The target is a tyrosine recombinase from Enterobacterales, possibly a single domain of it, with the sequence: MPNRRYLTESEVHRLLVAAKQGRNPERDCCLIWMCYIHGCRVSEISHWRLSDVDFASECIYIHRLKNGFSTIHPLYPIEKEVLFSWIAKRSSYKNAESDWVFLSRNGNRISRQVMTPTY

The starting binder is a nanobody (VHH), numbered sequentially rather than by an antibody scheme: QVQLVESGGGLVQAGGSLRLSCAVSGRTSRFSPNGWFRQAPGKEREFVATIVSAIRFTLYADSVKGRFTISRDTAKNMVFLQMNSLKIEDTALYYCAVARELRRDGLPNPDFYDYWGQGTQVTVSS

Computed backbone of the complex, before any changes:
């Protein structure tokens, strides 16, 4: 049965160490931070769109899969740093004109399996 | 190739307003930063503002925050700088610039911008 719990602090540390050694460190570190801070599942974050990110207002519109509601969440300093770092690197990925925040190397929206096998 | 043409400069009294325009021709990515820089006589080129429209990101020099607003009309491929509450020290030749790549911490640095316009003069009188 898939684990639907939120990340603990020690799980975040372990995941960040592993991500920094992986093939997509900027993307995966950003993803881990967003899961941790927002208490979101990977399946929710994989549907984030660039059009929902607003650096000027320092916020992001977060869409919940189950309810269809979206909420406005402020971007904390660490979120701004890792998100900007990822988006800058993302410009080198295939299909970078896509509106999905998180892309695989082949240009598709990432899947929840990107993180699940790690822990 | 990317070409940039600034317009809208002129003479204005202190406290007044002016709107600069930059027509961008050629292909650019929506992740490409579009910036404004300025150079007063005897001074180095100074960062004013930049926009990355794909992520609604703007950055302003401290000296212009709250007075200047950068914006972009993507459909017309135009970049604007609305300048309010102008001061004598805002007198300068204003340049529009575009970078091909988005780089962390490169946005205020003129050396990271690949394409430049020829500039439009803004003169603020007392």

The site combines a hydrophobic patch, including target L50, F55, F84 and I87, with loops bearing the acidic D54, E97 and D99. Binder F31 (CDR1), I55 and F57 (CDR2) and L102 (CDR3) cover the patch. Binder I55 and R56 form main-chain hydrogen bonds with target F55 and A56, while binder S29 and R30 reach target E97. All structures and binding outcomes described here are computed, and none comes from an experiment. Each design is built on and compared with the working design, the best one so far.

With R56L+R104N, the nanobody is predicted to bind more weakly than the starting design, which is retained. Binder R56 originally forms a salt bridge with target D54 and a hydrogen bond to the backbone of target S51, neither of which a leucine side chain can supply. Binder R104, in CDR3, only grazes target E81 and F84. The variant cannot be placed reliably, and the two effects cannot be separated.

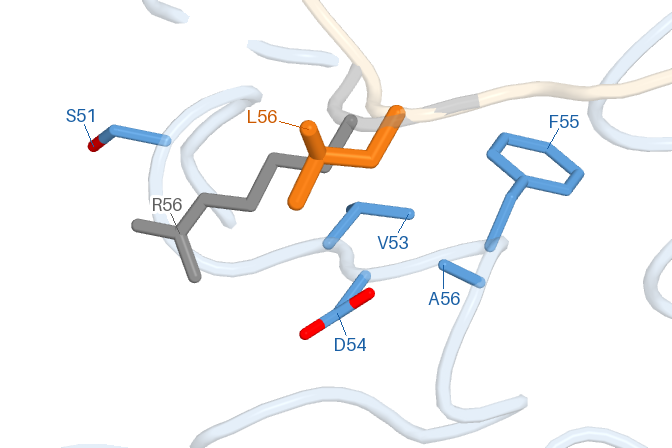
Binder R56L beside target S51, D54 and A56, with the old side chain in gray, the new one in orange and target residues in blue. Throughout, dashed lines are the polar contacts of just the one model drawn; the description keeps to bonds found in a majority of the models.

S29R+T58Y strengthens the modelled interaction and becomes the working design. In CDR2, binder Y58 rests against target A56, which threonine hardly reached, and binder R56 gains a hydrogen bond to the backbone of target V53. Binder R29 makes no lasting contact, and target E97 loses both its hydrogen bond from serine and its salt bridge with binder R30. A better seated CDR2 may outweigh these losses, although neither replacement is tested alone.

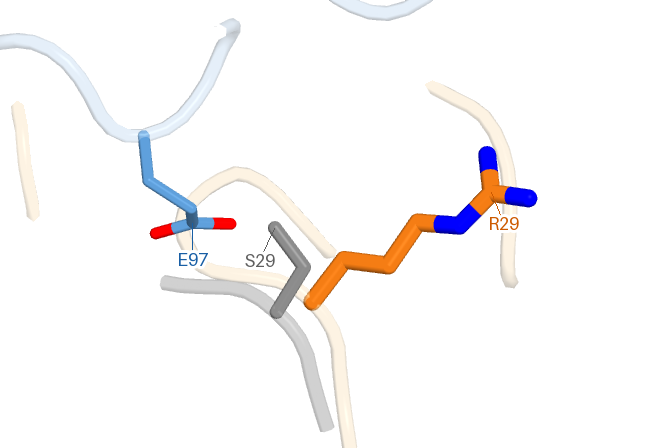
Binder S29R near target E97.

R30N+R56L is predicted to bind much more weakly and is set aside. In the working design, binder R30 lies against target L50, forms a salt bridge with target D99 and hydrogen-bonds to the backbone of target E97 and S98. The variant has no dependable pose, plausibly because shorter, neutral side chains replace the arginines facing both acidic loops.

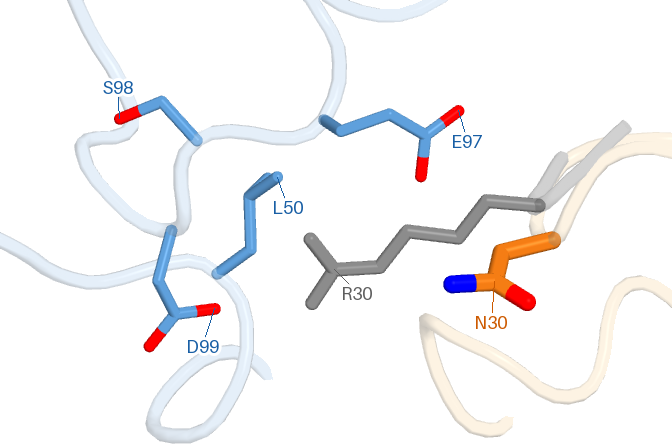
Binder R30N, superimposed on the earlier design's pose, with target L50, E97, S98 and D99.

The modelled interaction gets much weaker with R56K+L102G+R104K, which is not kept. Lysine preserves charge but lacks arginine's branched hydrogen-bonding group, and glycine removes the side chain with which binder L102 covers target F84, I87 and A88. Binder R104 also leans on target F84 in the working design. With no reliable model of the variant, any of these changes could be responsible.

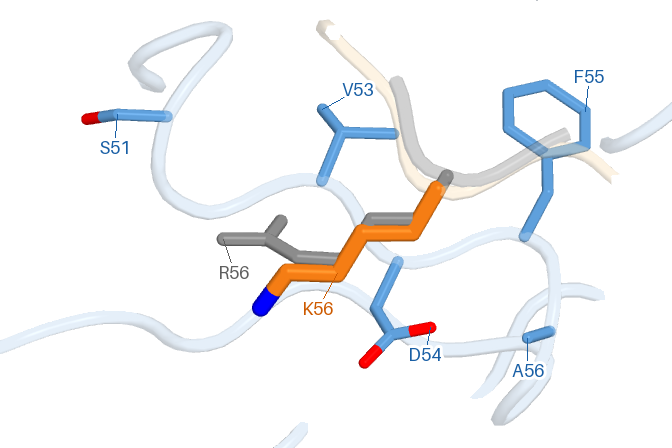
Binder R56K with target S51, V53, D54 and A56.

F57Y+Y58F leaves predicted binding about the same, so the working design stands. Binder residue 57 still meets target F55 and F84, residue 58 still meets target A56, and binder R104 adds a contact with target S85. The rings appear to matter more here than their hydroxyl groups.

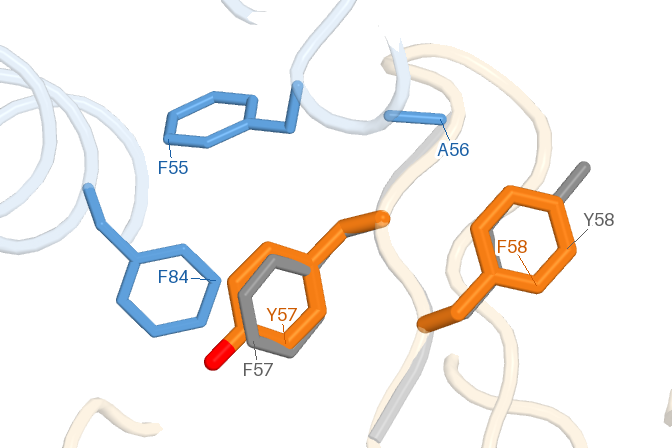
Binder F57Y+Y58F with target F55, A56 and F84.

For R56L+L102I, the prediction is much weaker binding, and the design is dropped. Leucine again removes the polar side chain of binder R56, while isoleucine moves a branch closer to the backbone where binder L102 fits against the target helix carrying F84 and I87. No trustworthy pose emerges, so the cost of that shape change is unknown.

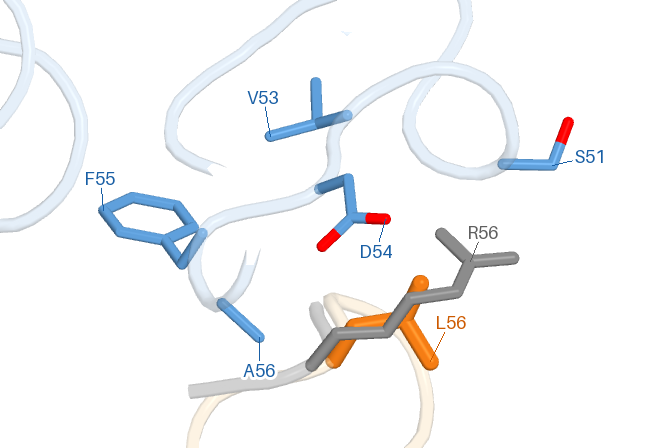
Binder R56L alongside target S51, V53, D54 and A56.

R104Y alone makes the modelled interaction much weaker and is discarded. Binder R104 lies against target F84, near the acidic E81, whereas the tyrosine variant has no well-defined placement. A flexible, positive side chain may suit this edge of the patch better than a rigid, neutral ring.

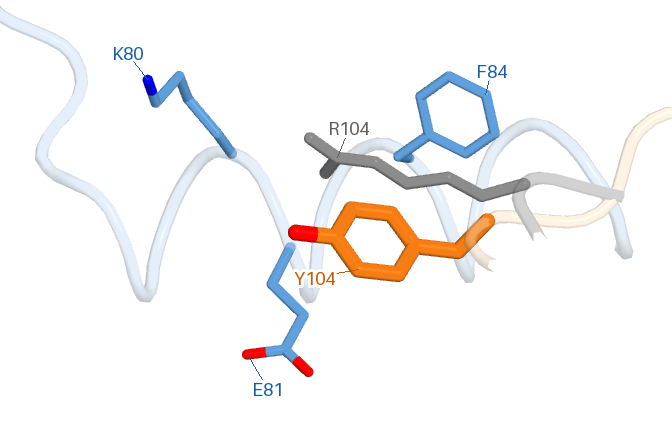
Binder R104Y with target K80, E81 and F84.

The design carrying R30K+I55L+Y58H is predicted to bind much more weakly and is not adopted. It alters binder R30 at the target loop around E97, binder I55 over target F55, F84 and I87, and binder Y58 at target A56. Its new contacts cannot be established, so the loss belongs to the combination, conservative though each change looks.

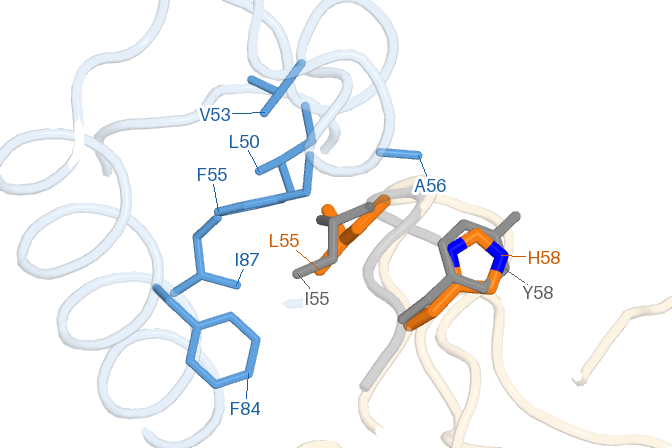
Binder I55L+Y58H with target F55, A56, F84 and I87.

R30G+F31Y+F57N greatly weakens the modelled interaction, leaving the working design in place. Glycine removes the binder's salt bridge to target D99, tyrosine adds a hydroxyl to the ring facing target L50 and I87, and asparagine replaces the ring covering target F55 and F84. Lost charge and added polarity over a hydrophobic surface are both plausible causes, but there is no credible pose to distinguish them.

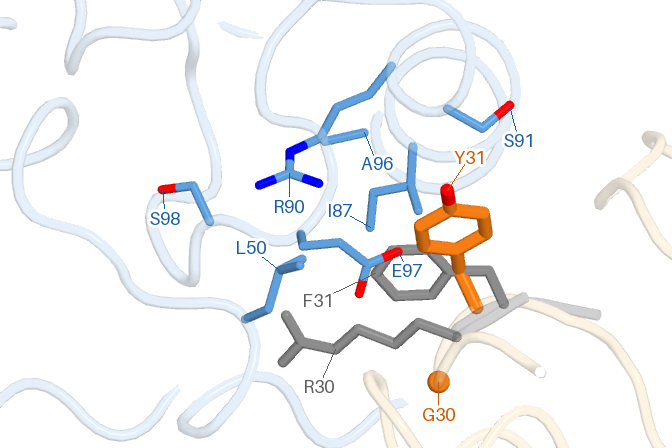
Binder R30G+F31Y with target L50, I87, E97 and S98.

With R103G in CDR3, predicted binding is weaker, and arginine is retained. Binder R103 only brushes target F84, so its contacts explain neither the loss nor the variant's uncertain placement. One possibility is that glycine loosens the loop that presents binder L102 and R104.

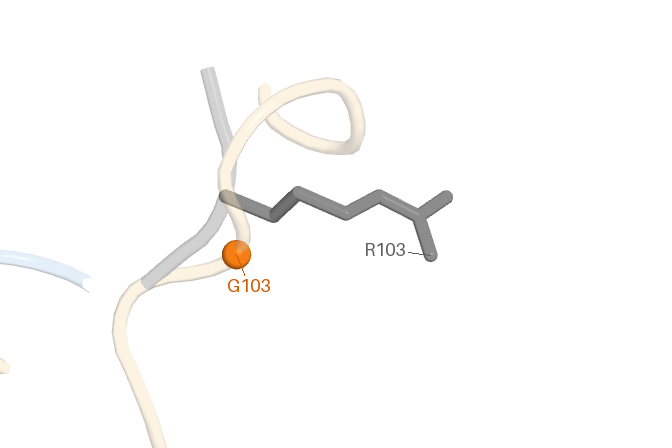
Binder R103G, with no target residue close enough to be drawn.

F31L+I55L+L107I is predicted to bind much more tightly and becomes the working design. In CDR3, binder I107 settles against target F84, which leucine scarcely met. Other contacts recede: binder L31 keeps target L50 but loses I87, binder L55 keeps target F55 and I87 but loses F84, and binder R30 gives up its hydrogen bonds to the backbone of target E97 and S98. The contacts alone do not account for so large a gain.

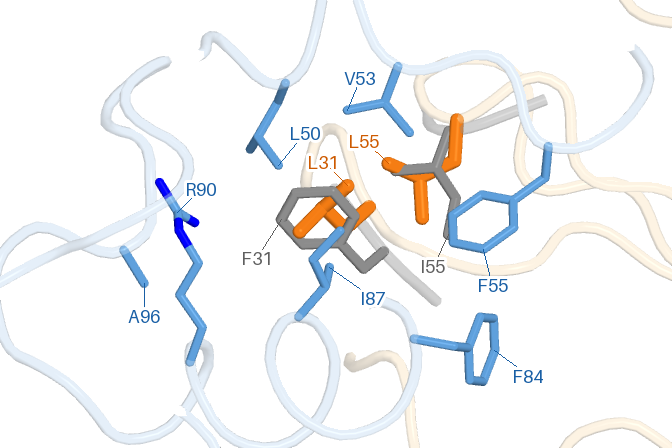
Binder F31L+I55L with target L50, F55, F84 and I87.

The reversion L55I makes the modelled interaction stronger and is carried forward. Binder I55 keeps its main-chain hydrogen bond and its contacts with target F55 and I87, and now also reaches target L50 and V53. Binder L31 regains target I87, binder R30 again bonds to the backbone of target E97, and binder R104 forms a salt bridge with target E81, although one between binder R56 and target D54 is lost. Isoleucine seems to fit the patch better, which suggests that the preceding gain comes from F31L, L107I or both.

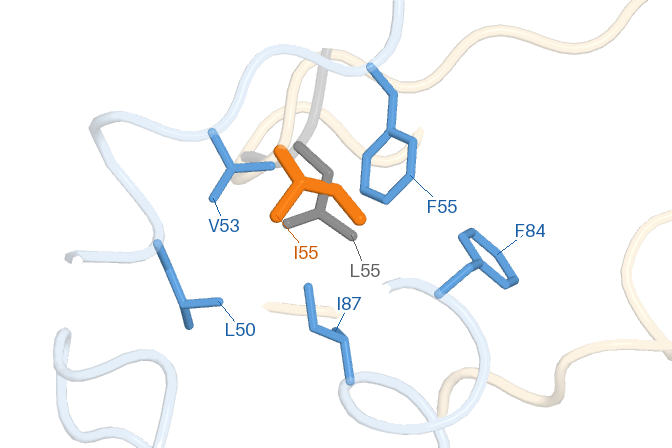
Binder L55I with target L50, V53, F55 and I87.

R103D is predicted to bind more weakly and is not kept. Binder R103 has only a marginal contact with target A88, aspartate has no persistent one, and neighbouring binder R104 loses its contact with target S85. The effect may be indirect, through loop shape or through added negative charge near an acidic site.

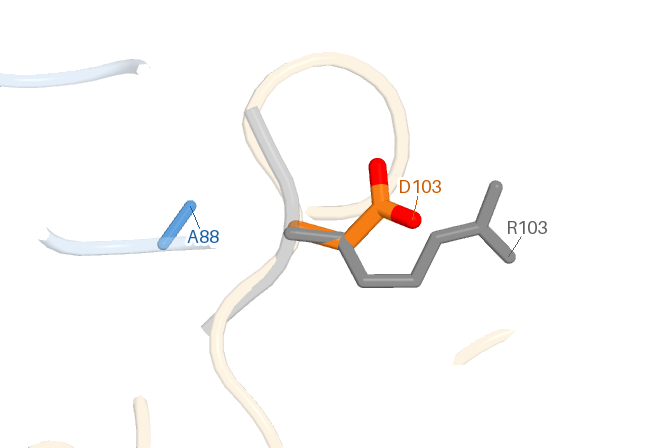
Binder R103D near target A88.

Under N34F+E101G+R103D, the modelled interaction is essentially unchanged, and the working design stays. Binder residue 34, in CDR1, has no stable target contact in either form, G101 loses glutamate's faint contact with target S91, and binder D103 skims target F84. Binder R56 recovers its salt bridge with target D54, while binder R30 loses its bond to the backbone of target E97, I55 its contact with target L50, and R104 its salt bridge with target E81. Removing the negative binder E101 may offset the added aspartate, but this is not tested separately.

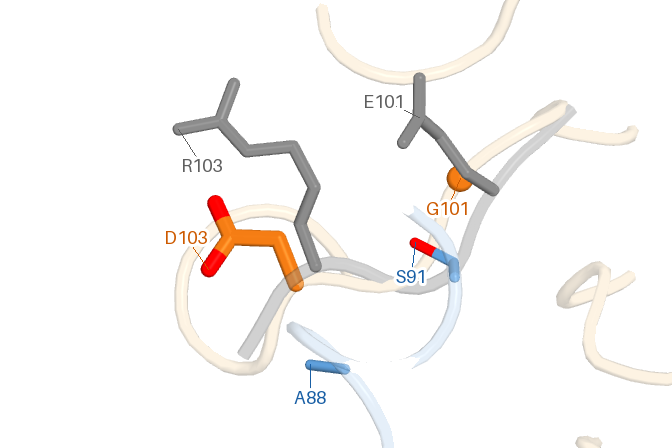
Binder E101G+R103D with target A88 and S91.

I107L+D111G makes little difference to predicted binding and is not carried forward. Binder L107 draws back to a glancing contact with target F84, and binder residue 111 has no lasting contact before or after. Binder L31 and I55 both lose target L50, and binder R104 loses its salt bridge with target E81. That these losses are tolerated points tentatively to F31L as the source of the earlier large gain, unless D111G compensates here.

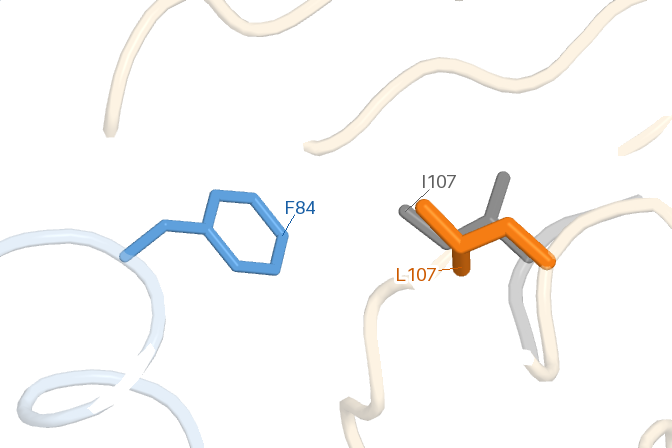
Binder I107L beside target F84.

Much weaker binding is predicted for R30Y+I55Y+E101S, and it is set aside. Tyrosine cannot reproduce the salt bridge from binder R30 to target D99, and it may be too bulky for the space binder I55 fills among target L50, V53, F55 and I87. Binder E101 is peripheral by comparison. These remain inferences, since the variant has no reliable placement.

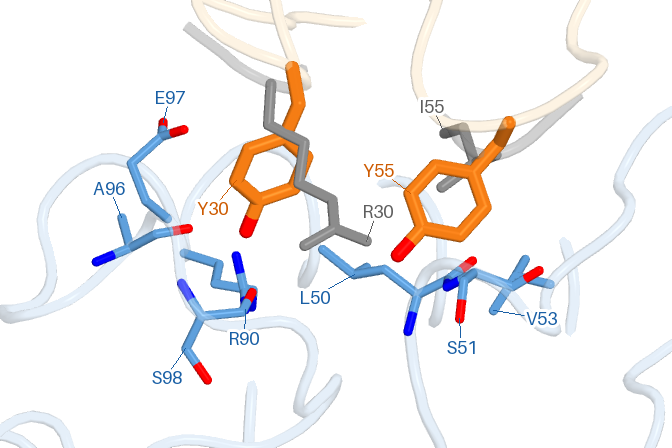
Binder R30Y+I55Y, superimposed on the earlier design's pose, with target L50, V53, E97 and S98.

L31V+R56L+Y58R makes the modelled interaction much weaker and is not adopted. Binder L56 keeps the main-chain bond with target A56 and still touches D54, but the hydrogen bonds to the backbone of target S51 and V53 disappear. The shorter binder V31 reaches target I87 but not L50, and binder R58 hardly meets target A56. Binder I55 also loses target L50, and binder R104 loses target E81 and S85. Main-chain pairing thus appears insufficient without suitable side chains around it.

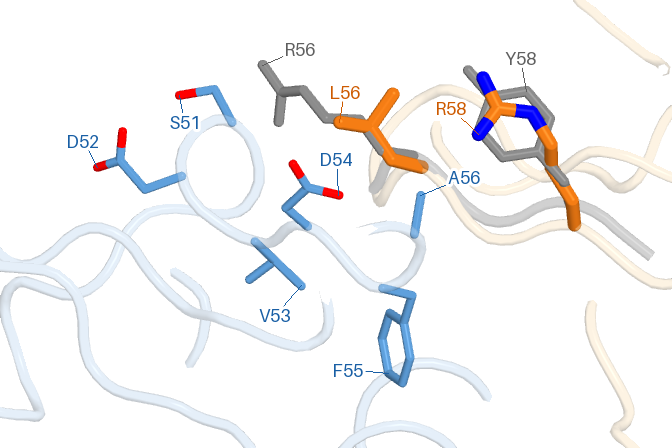
Binder R56L+Y58R with target S51, V53, D54 and A56.

The best design overall is S29R+F31L+T58Y+L107I, which has a confidently modelled interface and is predicted to bind much more tightly than the start. Its sequence is: QVQLVESGGGLVQAGGSLRLSCAVSGRTRRLSPNGWFRQAPGKEREFVATIVSAIRFYLYADSVKGRFTISRDTAKNMVFLQMNSLKIEDTALYYCAVARELRRDGIPNPDFYDYWGQGTQVTVSS

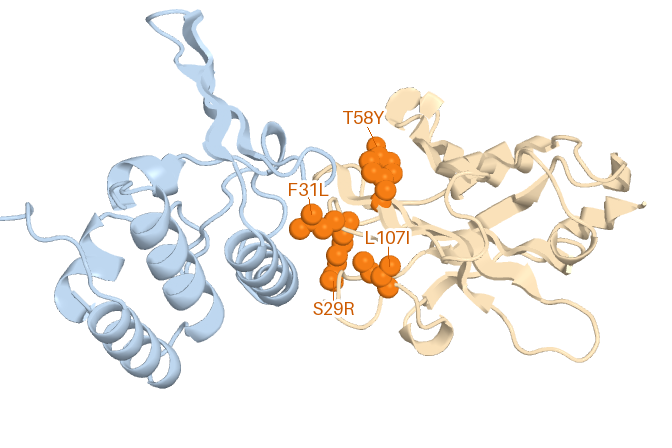
The whole final complex, with the target in pale blue, the binder in pale orange and side chains that differ from the start as orange spheres.

Against this target, the predictions favor a closely fitted hydrophobic centre bordered by arginines. In the centre, binder L31 and I55 cover target L50 and I87, with isoleucine preferred to leucine at 55. Binder L102 and I107 meet target F84, although the preference at 107 is uncertain. Binder positions 57 and 58 suit aromatic rings, either phenylalanine or tyrosine, against target F55, F84 and A56. At the border, binder R30 engages target E97 and D99, binder R56 holds the target backbone at S51, V53 and A56, and binder R104 spans target E81, F84 and S85.

The predictions argue against replacing those arginines: every design that does so is expected to bind more weakly, even with lysine, although only R104Y isolates the effect. They also disfavor glycine or aspartate as a lone replacement at binder 103, despite its slight contact. With less certainty, because the changes come in combinations, they disfavor a bulky ring at binder 55, a small polar residue at 57 and removal of the side chain at 102.